Q: What chemical problem does this site pose?

A: The target, a winged helix-turn-helix domain-containing protein from Acetobacteraceae, sets greasy helix side chains beside polar strands and several positive charges. A binder must cover the grease while satisfying the polar groups it buries.

Q: The target sequence is: MPRLTFGQIQLDSETQILSTPRGSVRLAKNDFLVMQAIMRRNGRLASVSEIAEEVWQYPRNEPEFSSVAVRRSIKKLRGFMELTVGSQCAIRCERDCGYYLVDERREMTAVENVA

The starting nanobody is: QVQLQESGGGLVQPGGSLRLSCAASGFTFSDYLMYWVRQAPEKGLEWVSTIFYDGSSTYYKDSVKGRFTVSRDNAKNTLYLQMNSLKPEDAAQYYCAKARIVDGLRGLSESAFDYRGQGTQVTVSS

Computed backbone of the complex, before any changes:
Amino acid sequence: MPRLTFGQIQLDSETQILSTPRGSVRLAKNDFLVMQAIMRRNGRLASVSEIAEEVWQYPRNEPEFSSVAVRRSIKKLRGFMELTVGSQCAIRCERDCGYYLVDERREMTAVENVA
Amino acid sequence: QVQLQESGGGLVQPGGSLRLSCAASGFTFSDYLMYWVRQAPEKGLEWVSTIFYDGSSTYYKDSVKGRFTVSRDNAKNTLYLQMNSLKPEDAAQYYCAKARIVDGLRGLSESAFDYRGQGTQVTVSS
């Protein structure tokens, strides 16, 4: 499918447009590939090395560069999502493991069950 | 050329209902997210509602959720807003807007809402 969907966001693989309820952006290639790697996992964890491999063919040759580049891209994507989706859909970091998408409805339900 | 023409506004009492329409032309309607936005006197533009391409995904400002329903008919190039339980705070000029696609994450200073019409006035009496 040319469009990946998670919660309130859609990513079009042909146009590189990330669409949200309050804004749309055509992503630069590396930001698009980072977001695509995360979106493809549909809420499952994407490790930094997995993201880096999907964005750059040989990330293991320069793992510190790839890790920094992934994190820089994530920071920019988070900023856009905060402005356009708010807290309803977010990129979360799993300590020492990677990144994953959460839907606010899932996160709110999990918090309520745990508390 | 993108053209958007709003209609259906009017004067209603608190608790009343109105249905707004937006006729679109000059672009492939089904390729774009569409918005309803509104502007009250001496206030900035306010996002009200978003509807995605196929009409199945809809989103609302918290203060209108449960009272307003956005819909679209891609065959007729028309966007709708059903407004129920209207309150004085909903009084505003209502505009439909096409999504503006911003290039790159660093250029987010532009409005996401590409509105072109004159809007339609919603007035809620007393």

What kind of evidence is there?

A: All structures and outcomes are computed predictions, untested by experiment. Numbering runs sequentially along each chain, following no antibody scheme. Replacements are always in the binder, each variant building on the current lead.

Q: In CDR2, Phe52 rests against target Gln10, Ser19 and Thr20; Tyr53 touches target Arg3 and Gln10 and hydrogen-bonds to Ser19. Does binding survive p.Phe52His with p.Tyr53Asp intact?

A: No, predicted binding weakens sharply, leaving no reliable pose. Losing aromatic cover over the strands may be why.

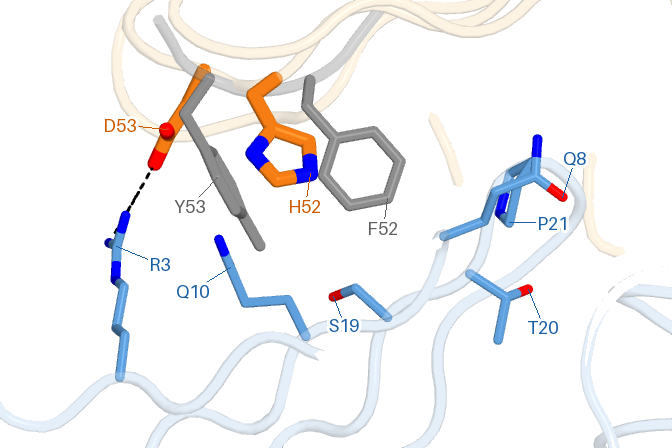
Replacements p.Phe52His and p.Tyr53Asp (old side chains gray, new orange), with target Gln10, Ser19 and Thr20 in blue. The close-ups each come from a single predicted structure, whose polar contacts are dashed; only those that persist from model to model count as bonds in the text.

Q: In CDR3, Ile101 touches target Ile17 and Arg26, while Leu105 nestles among target Val25, Leu27, Asp31, Lys76, Leu77 and Phe80. Is p.Ile101Val with p.Leu105Asp harmful or helpful?

A: Very harmful, apparently, with no convincing complex predicted. Burying a carboxylate in that mostly greasy pocket is probably costly.

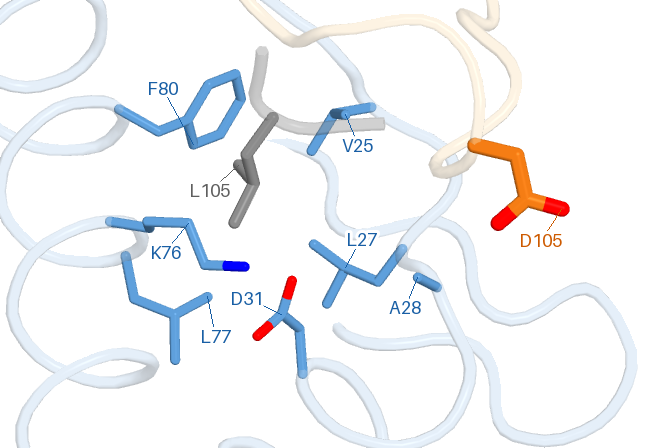
Replacement p.Leu105Asp with target Val25, Leu27, Asp31 and Phe80.

Q: Binder Tyr35 grazes target residues 20–24, Asp103 forms a salt bridge with target Arg26, and Leu108 meets target Phe80. What's the likely effect of p.Tyr35Asp, p.Asp103Gln and p.Leu108Gly?

A: Likely a large loss in binding. The pose becomes uncertain, perhaps because a charge pair and nonpolar packing disappear together.

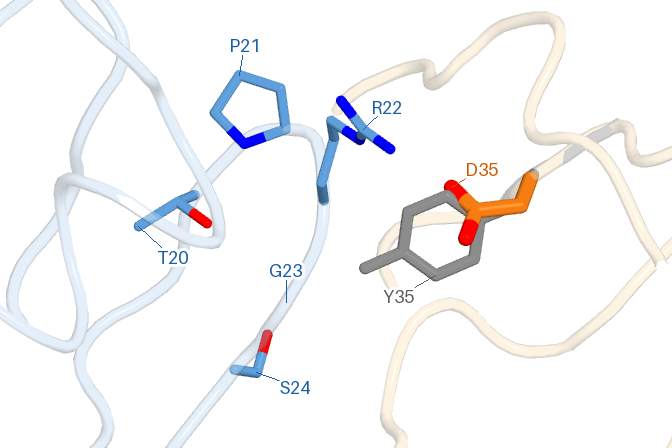
Replacement p.Tyr35Asp with target Thr20 through Ser24.

Q: What would you expect from p.Tyr53Glu and p.Asp103Trp, which alter the partners of target Ser19 and Arg26?

A: Probably much weaker binding, without a dependable pose. Tryptophan cannot keep the salt bridge and glutamate lacks tyrosine's ring; either could matter.

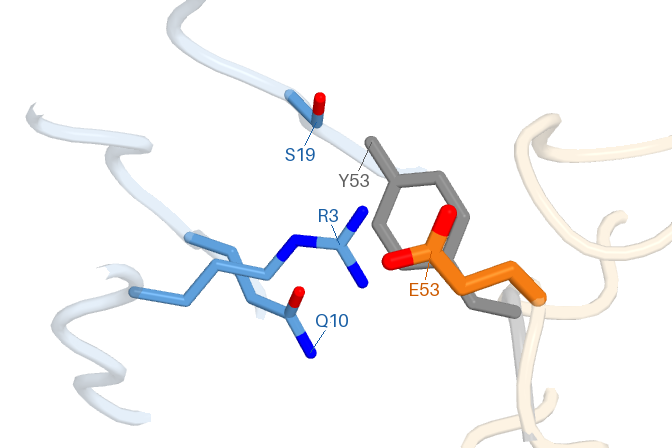
Replacement p.Tyr53Glu with target Arg3, Gln10 and Ser19.

Q: CDR3's Glu110 and Ser111 make no lasting target contact. Does binding survive p.Glu110Pro with p.Ser111Leu?

A: Yes, and it is predicted to improve, making this the current lead. Pro110 meets target Leu83, and Leu111 lies against target Arg22. Binder Tyr35 now also touches that arginine and hydrogen-bonds to target Gly23's backbone, while binder Tyr53 settles against target Ser19. Added nonpolar contact plausibly helps, though neither replacement is tested alone.

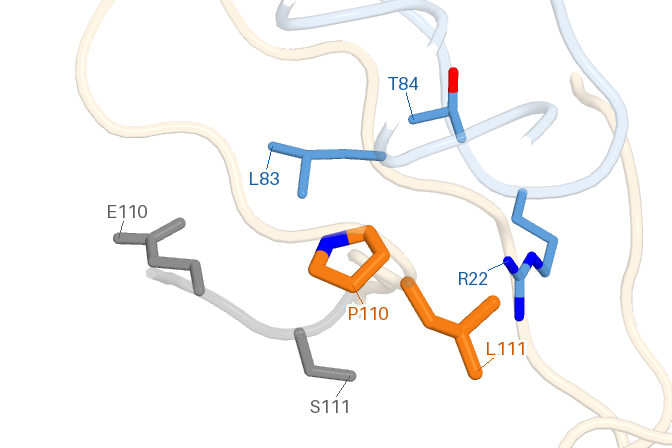
Replacements p.Glu110Pro and p.Ser111Leu with target Arg22, Leu83 and Thr84.

Q: Binder Arg100 only brushes target Ser24, and Leu111 leans on target Arg22. Is p.Arg100Gly with p.Leu111Gly harmful or helpful?

A: Apparently very harmful, and no clear placement is predicted. Two glycines may loosen CDR3, besides removing the leucine's contact.

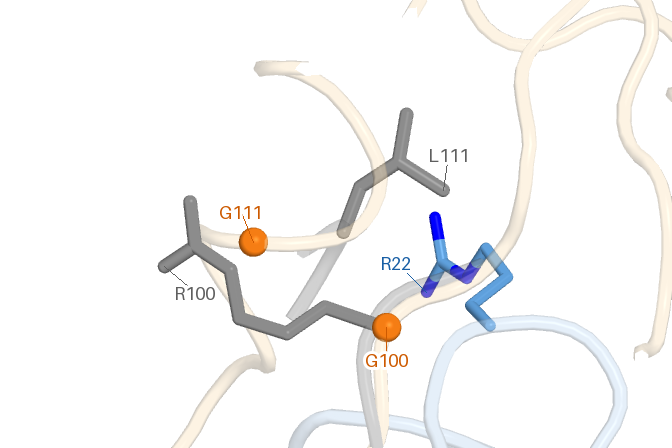
Replacements p.Leu111Gly and p.Arg100Gly with target Arg22.

Q: CDR1's Leu33 touches target Ser19, its Tyr35 holds target Arg22 and Gly23, and CDR2's Phe52 covers the strands. What's the likely effect of p.Leu33Asp, p.Tyr35Val and p.Phe52Leu?

A: Likely a steep loss in binding, with the pose unresolved. Removing two rings while adding a charge could spoil the fit.

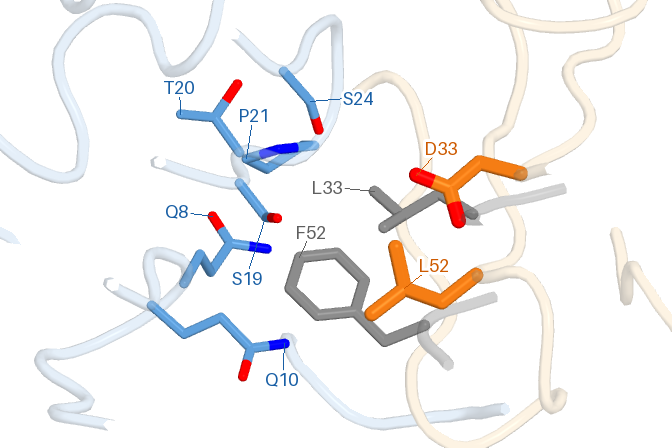
Replacements p.Phe52Leu and p.Leu33Asp with target Gln10, Ser19 and Thr20.

Q: Binder Thr50 touches target Pro21 and hydrogen-bonds to its backbone, near Phe52's contact with target Thr20. What would you expect from p.Thr50Tyr with p.Phe52His?

A: Probably far weaker binding, with no trustworthy pose. Tyrosine may crowd the target's loop, though histidine, seen in an earlier losing variant, is also suspect.

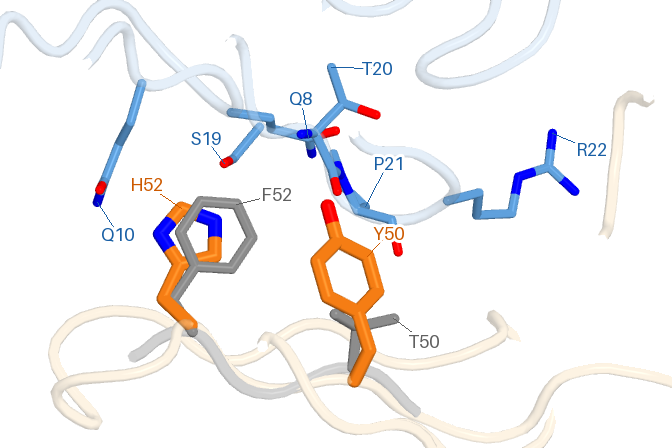
Replacements p.Phe52His and p.Thr50Tyr with target Ser19, Thr20 and Pro21.

Q: Binder Arg100 skims target Ser24, and Leu105 fills the pocket by target Phe80. Does binding survive p.Arg100Phe with p.Leu105Met intact?

A: No, modelled binding falls greatly and the placement becomes doubtful. Flexible methionine may fit less snugly, or the loop may miss its positive charge.

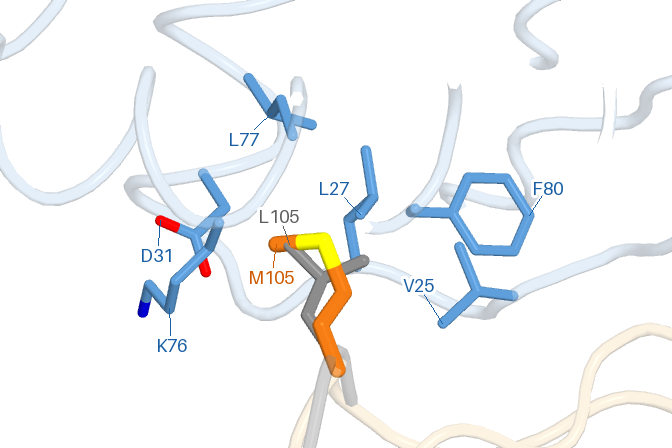
Replacement p.Leu105Met with target Val25, Leu27, Leu77 and Phe80.

Q: Binder Leu33 meets target Ser19, Tyr59 target Gln8 and Pro21, and Ile101 target Ile17 and Arg26. Are p.Leu33Gln, p.Tyr59Leu and p.Ile101Ser harmful or helpful together?

A: Very harmful, the prediction suggests, with no settled arrangement. Smaller or more polar side chains presumably thin the packing.

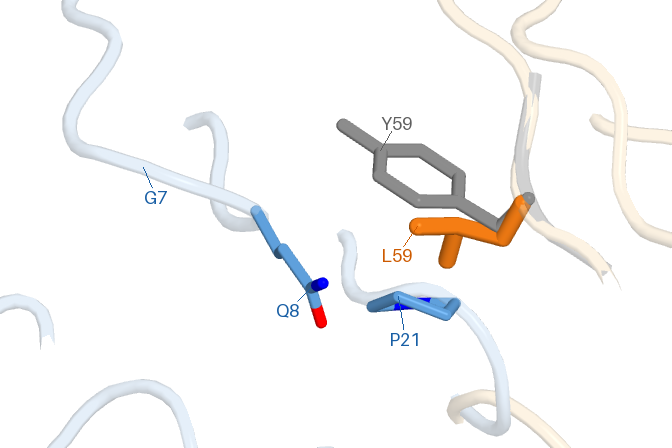
Replacement p.Tyr59Leu with target Gly7, Gln8 and Pro21.

Q: Binder Tyr35 and Tyr53 hydrogen-bond to target Gly23 and Ser19 and lie against target Arg22 and Arg3, respectively. What's the likely effect of p.Tyr35Asn with p.Tyr53Lys?

A: Likely a major loss in binding, with no credible pose. Asparagine may fall short, and lysine may repel target Arg3.

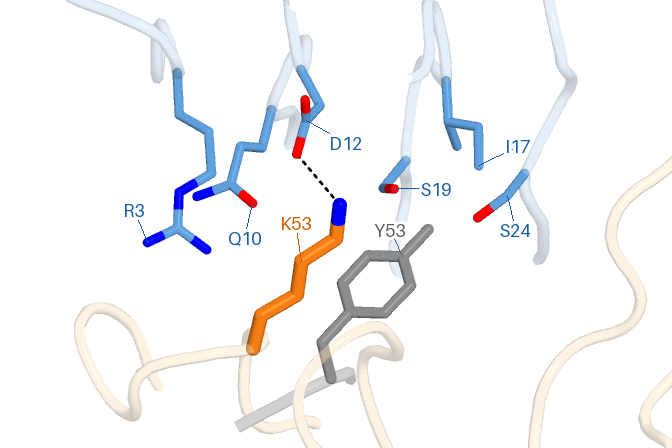
Replacement p.Tyr53Lys with target Arg3, Gln10 and Ser19.

Q: Binder Leu108 covers target Gly79, Phe80 and Leu83, sharing that leucine with binder Pro110. What would you expect from p.Leu108Met with p.Pro110Lys?

A: Probably much weaker binding, and new contacts cannot be assigned. A charged lysine may suit this greasy helix patch poorly.

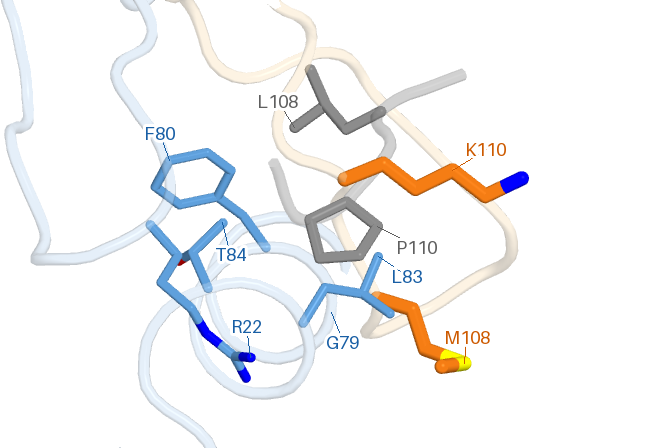
Replacements p.Pro110Lys and p.Leu108Met with target Gly79, Phe80 and Leu83.

Q: Binder Arg100 hardly reaches target Ser24, and binder Arg106 has no regular partner. Does binding survive p.Arg100Lys with p.Arg106Gly?

A: Yes, and predicted binding improves, so this becomes the current lead. Lys100 still just brushes target Ser24 and Gly106 gains no partner, so contacts don't explain it. Less positive charge might help, since Arg106 sits near target Lys76 in the starting design.

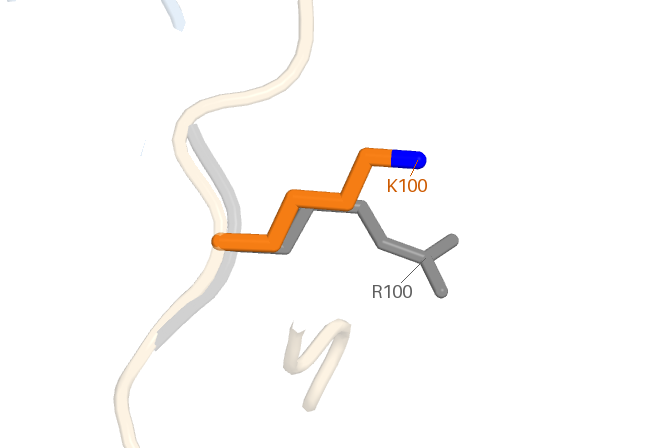
Replacement p.Arg100Lys, with no target residue near enough to draw.

Q: Binder Ser56 and Ala99 lack stable contacts, while Leu108 lies on target Gly79, Phe80 and Leu83. What's the likely effect of p.Ser56Arg, p.Ala99Gly and p.Leu108Phe?

A: Likely no real change, so the current lead stays. Binder Arg56 and Gly99 remain unengaged, Phe108 touches target Gly23, Phe80 and Thr84, and binder Tyr35 loses its packing against target Arg22. This looks like an even trade.

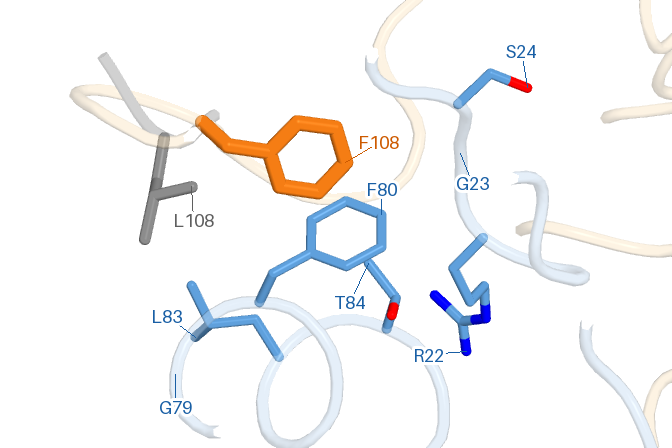
Replacement p.Leu108Phe with target Gly23, Phe80 and Thr84.

Q: Binder Thr50 and Tyr53 hydrogen-bond to target Pro21 and Ser19, and binder Leu105 occupies the pocket. What would you expect from p.Thr50Ala, p.Tyr53Ala and p.Leu105Ile?

A: Probably a severe weakening, with no believable pose. The alanines cannot make those side-chain hydrogen bonds, and isoleucine's branching may fit badly.

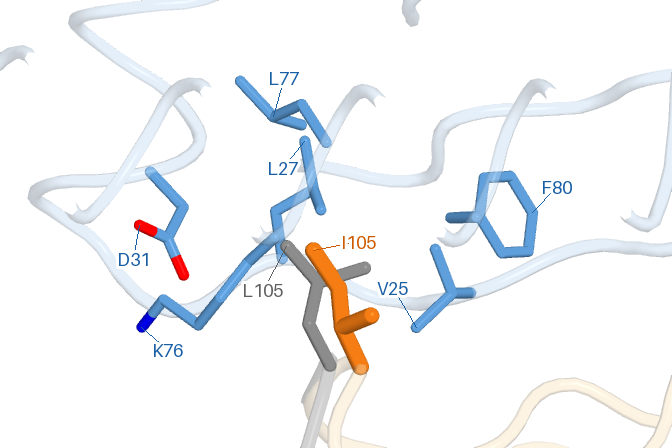
Replacement p.Leu105Ile with target Val25, Leu27, Leu77 and Phe80.

Q: Binder Asp54, Ala99 and Ala112 have no persistent target contact. Are p.Asp54Ser, p.Ala99Gly and p.Ala112Asn harmful or helpful together?

A: Helpful, by the prediction, and this becomes the current lead. Asn112 hydrogen-bonds to target Arg22's backbone through both its backbone and side chain, and touches target Gly23. Binder Leu111 loses a backbone bond to that arginine, Tyr53 gains a hydrogen bond to target Ser24, and binder Ser54 and Gly99 stay unengaged. The new bonds may explain the gain, but no replacement is isolated.

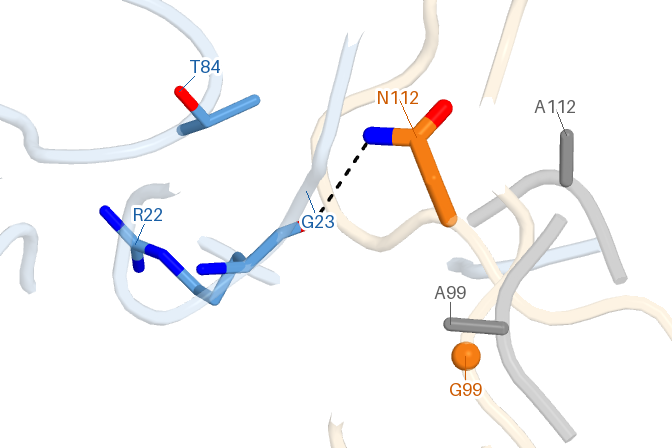
Replacements p.Ala112Asn and p.Ala99Gly with target Arg22, Gly23 and Thr84.

Q: Which design is best overall?

A: That one, carrying p.Asp54Ser, p.Ala99Gly, p.Arg100Lys, p.Arg106Gly, p.Glu110Pro, p.Ser111Leu and p.Ala112Asn. It is predicted to bind far better than the start, with moderate confidence in its interface.

Its sequence is: QVQLQESGGGLVQPGGSLRLSCAASGFTFSDYLMYWVRQAPEKGLEWVSTIFYSGSSTYYKDSVKGRFTVSRDNAKNTLYLQMNSLKPEDAAQYYCAKGKIVDGLGGLSPLNFDYRGQGTQVTVSS

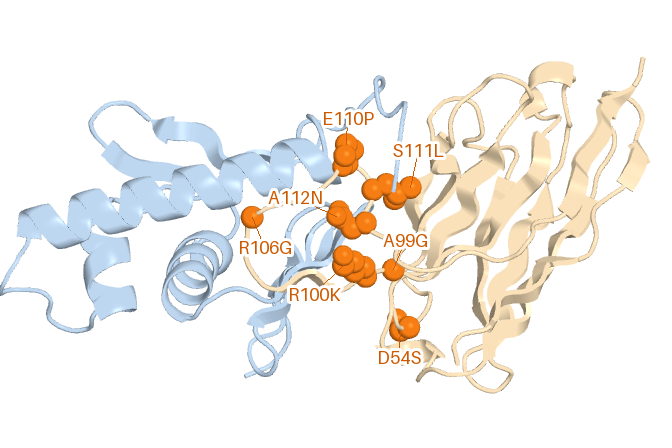
The whole final complex, target pale blue and binder pale orange, with side chains differing from the start as orange spheres.

Q: What does this target want from a binder?

A: The predictions favor a CDR3 with Leu105 in the greasy pocket, Ile101 against target Ile17, acidic Asp103 facing target Arg26, and the backbones of Val102 and Gly104 paired with the target's strand. Binder position 108 suits leucine, or apparently phenylalanine, against target Phe80. Over the target's strands and loops, they favor aromatic binder residues at 35, 47, 52, 53 and 59, plus a small hydrogen-bonding Thr50.

Gains come from previously little-engaged positions, and the favored design adds nonpolar Leu111 and hydrogen-bonding Asn112 around target Arg22. The predictions disfavor stripping the aromatic rings, putting charge on greasy patches or reshaping Leu105, although every variant combines replacements, so each residue's share remains an inference.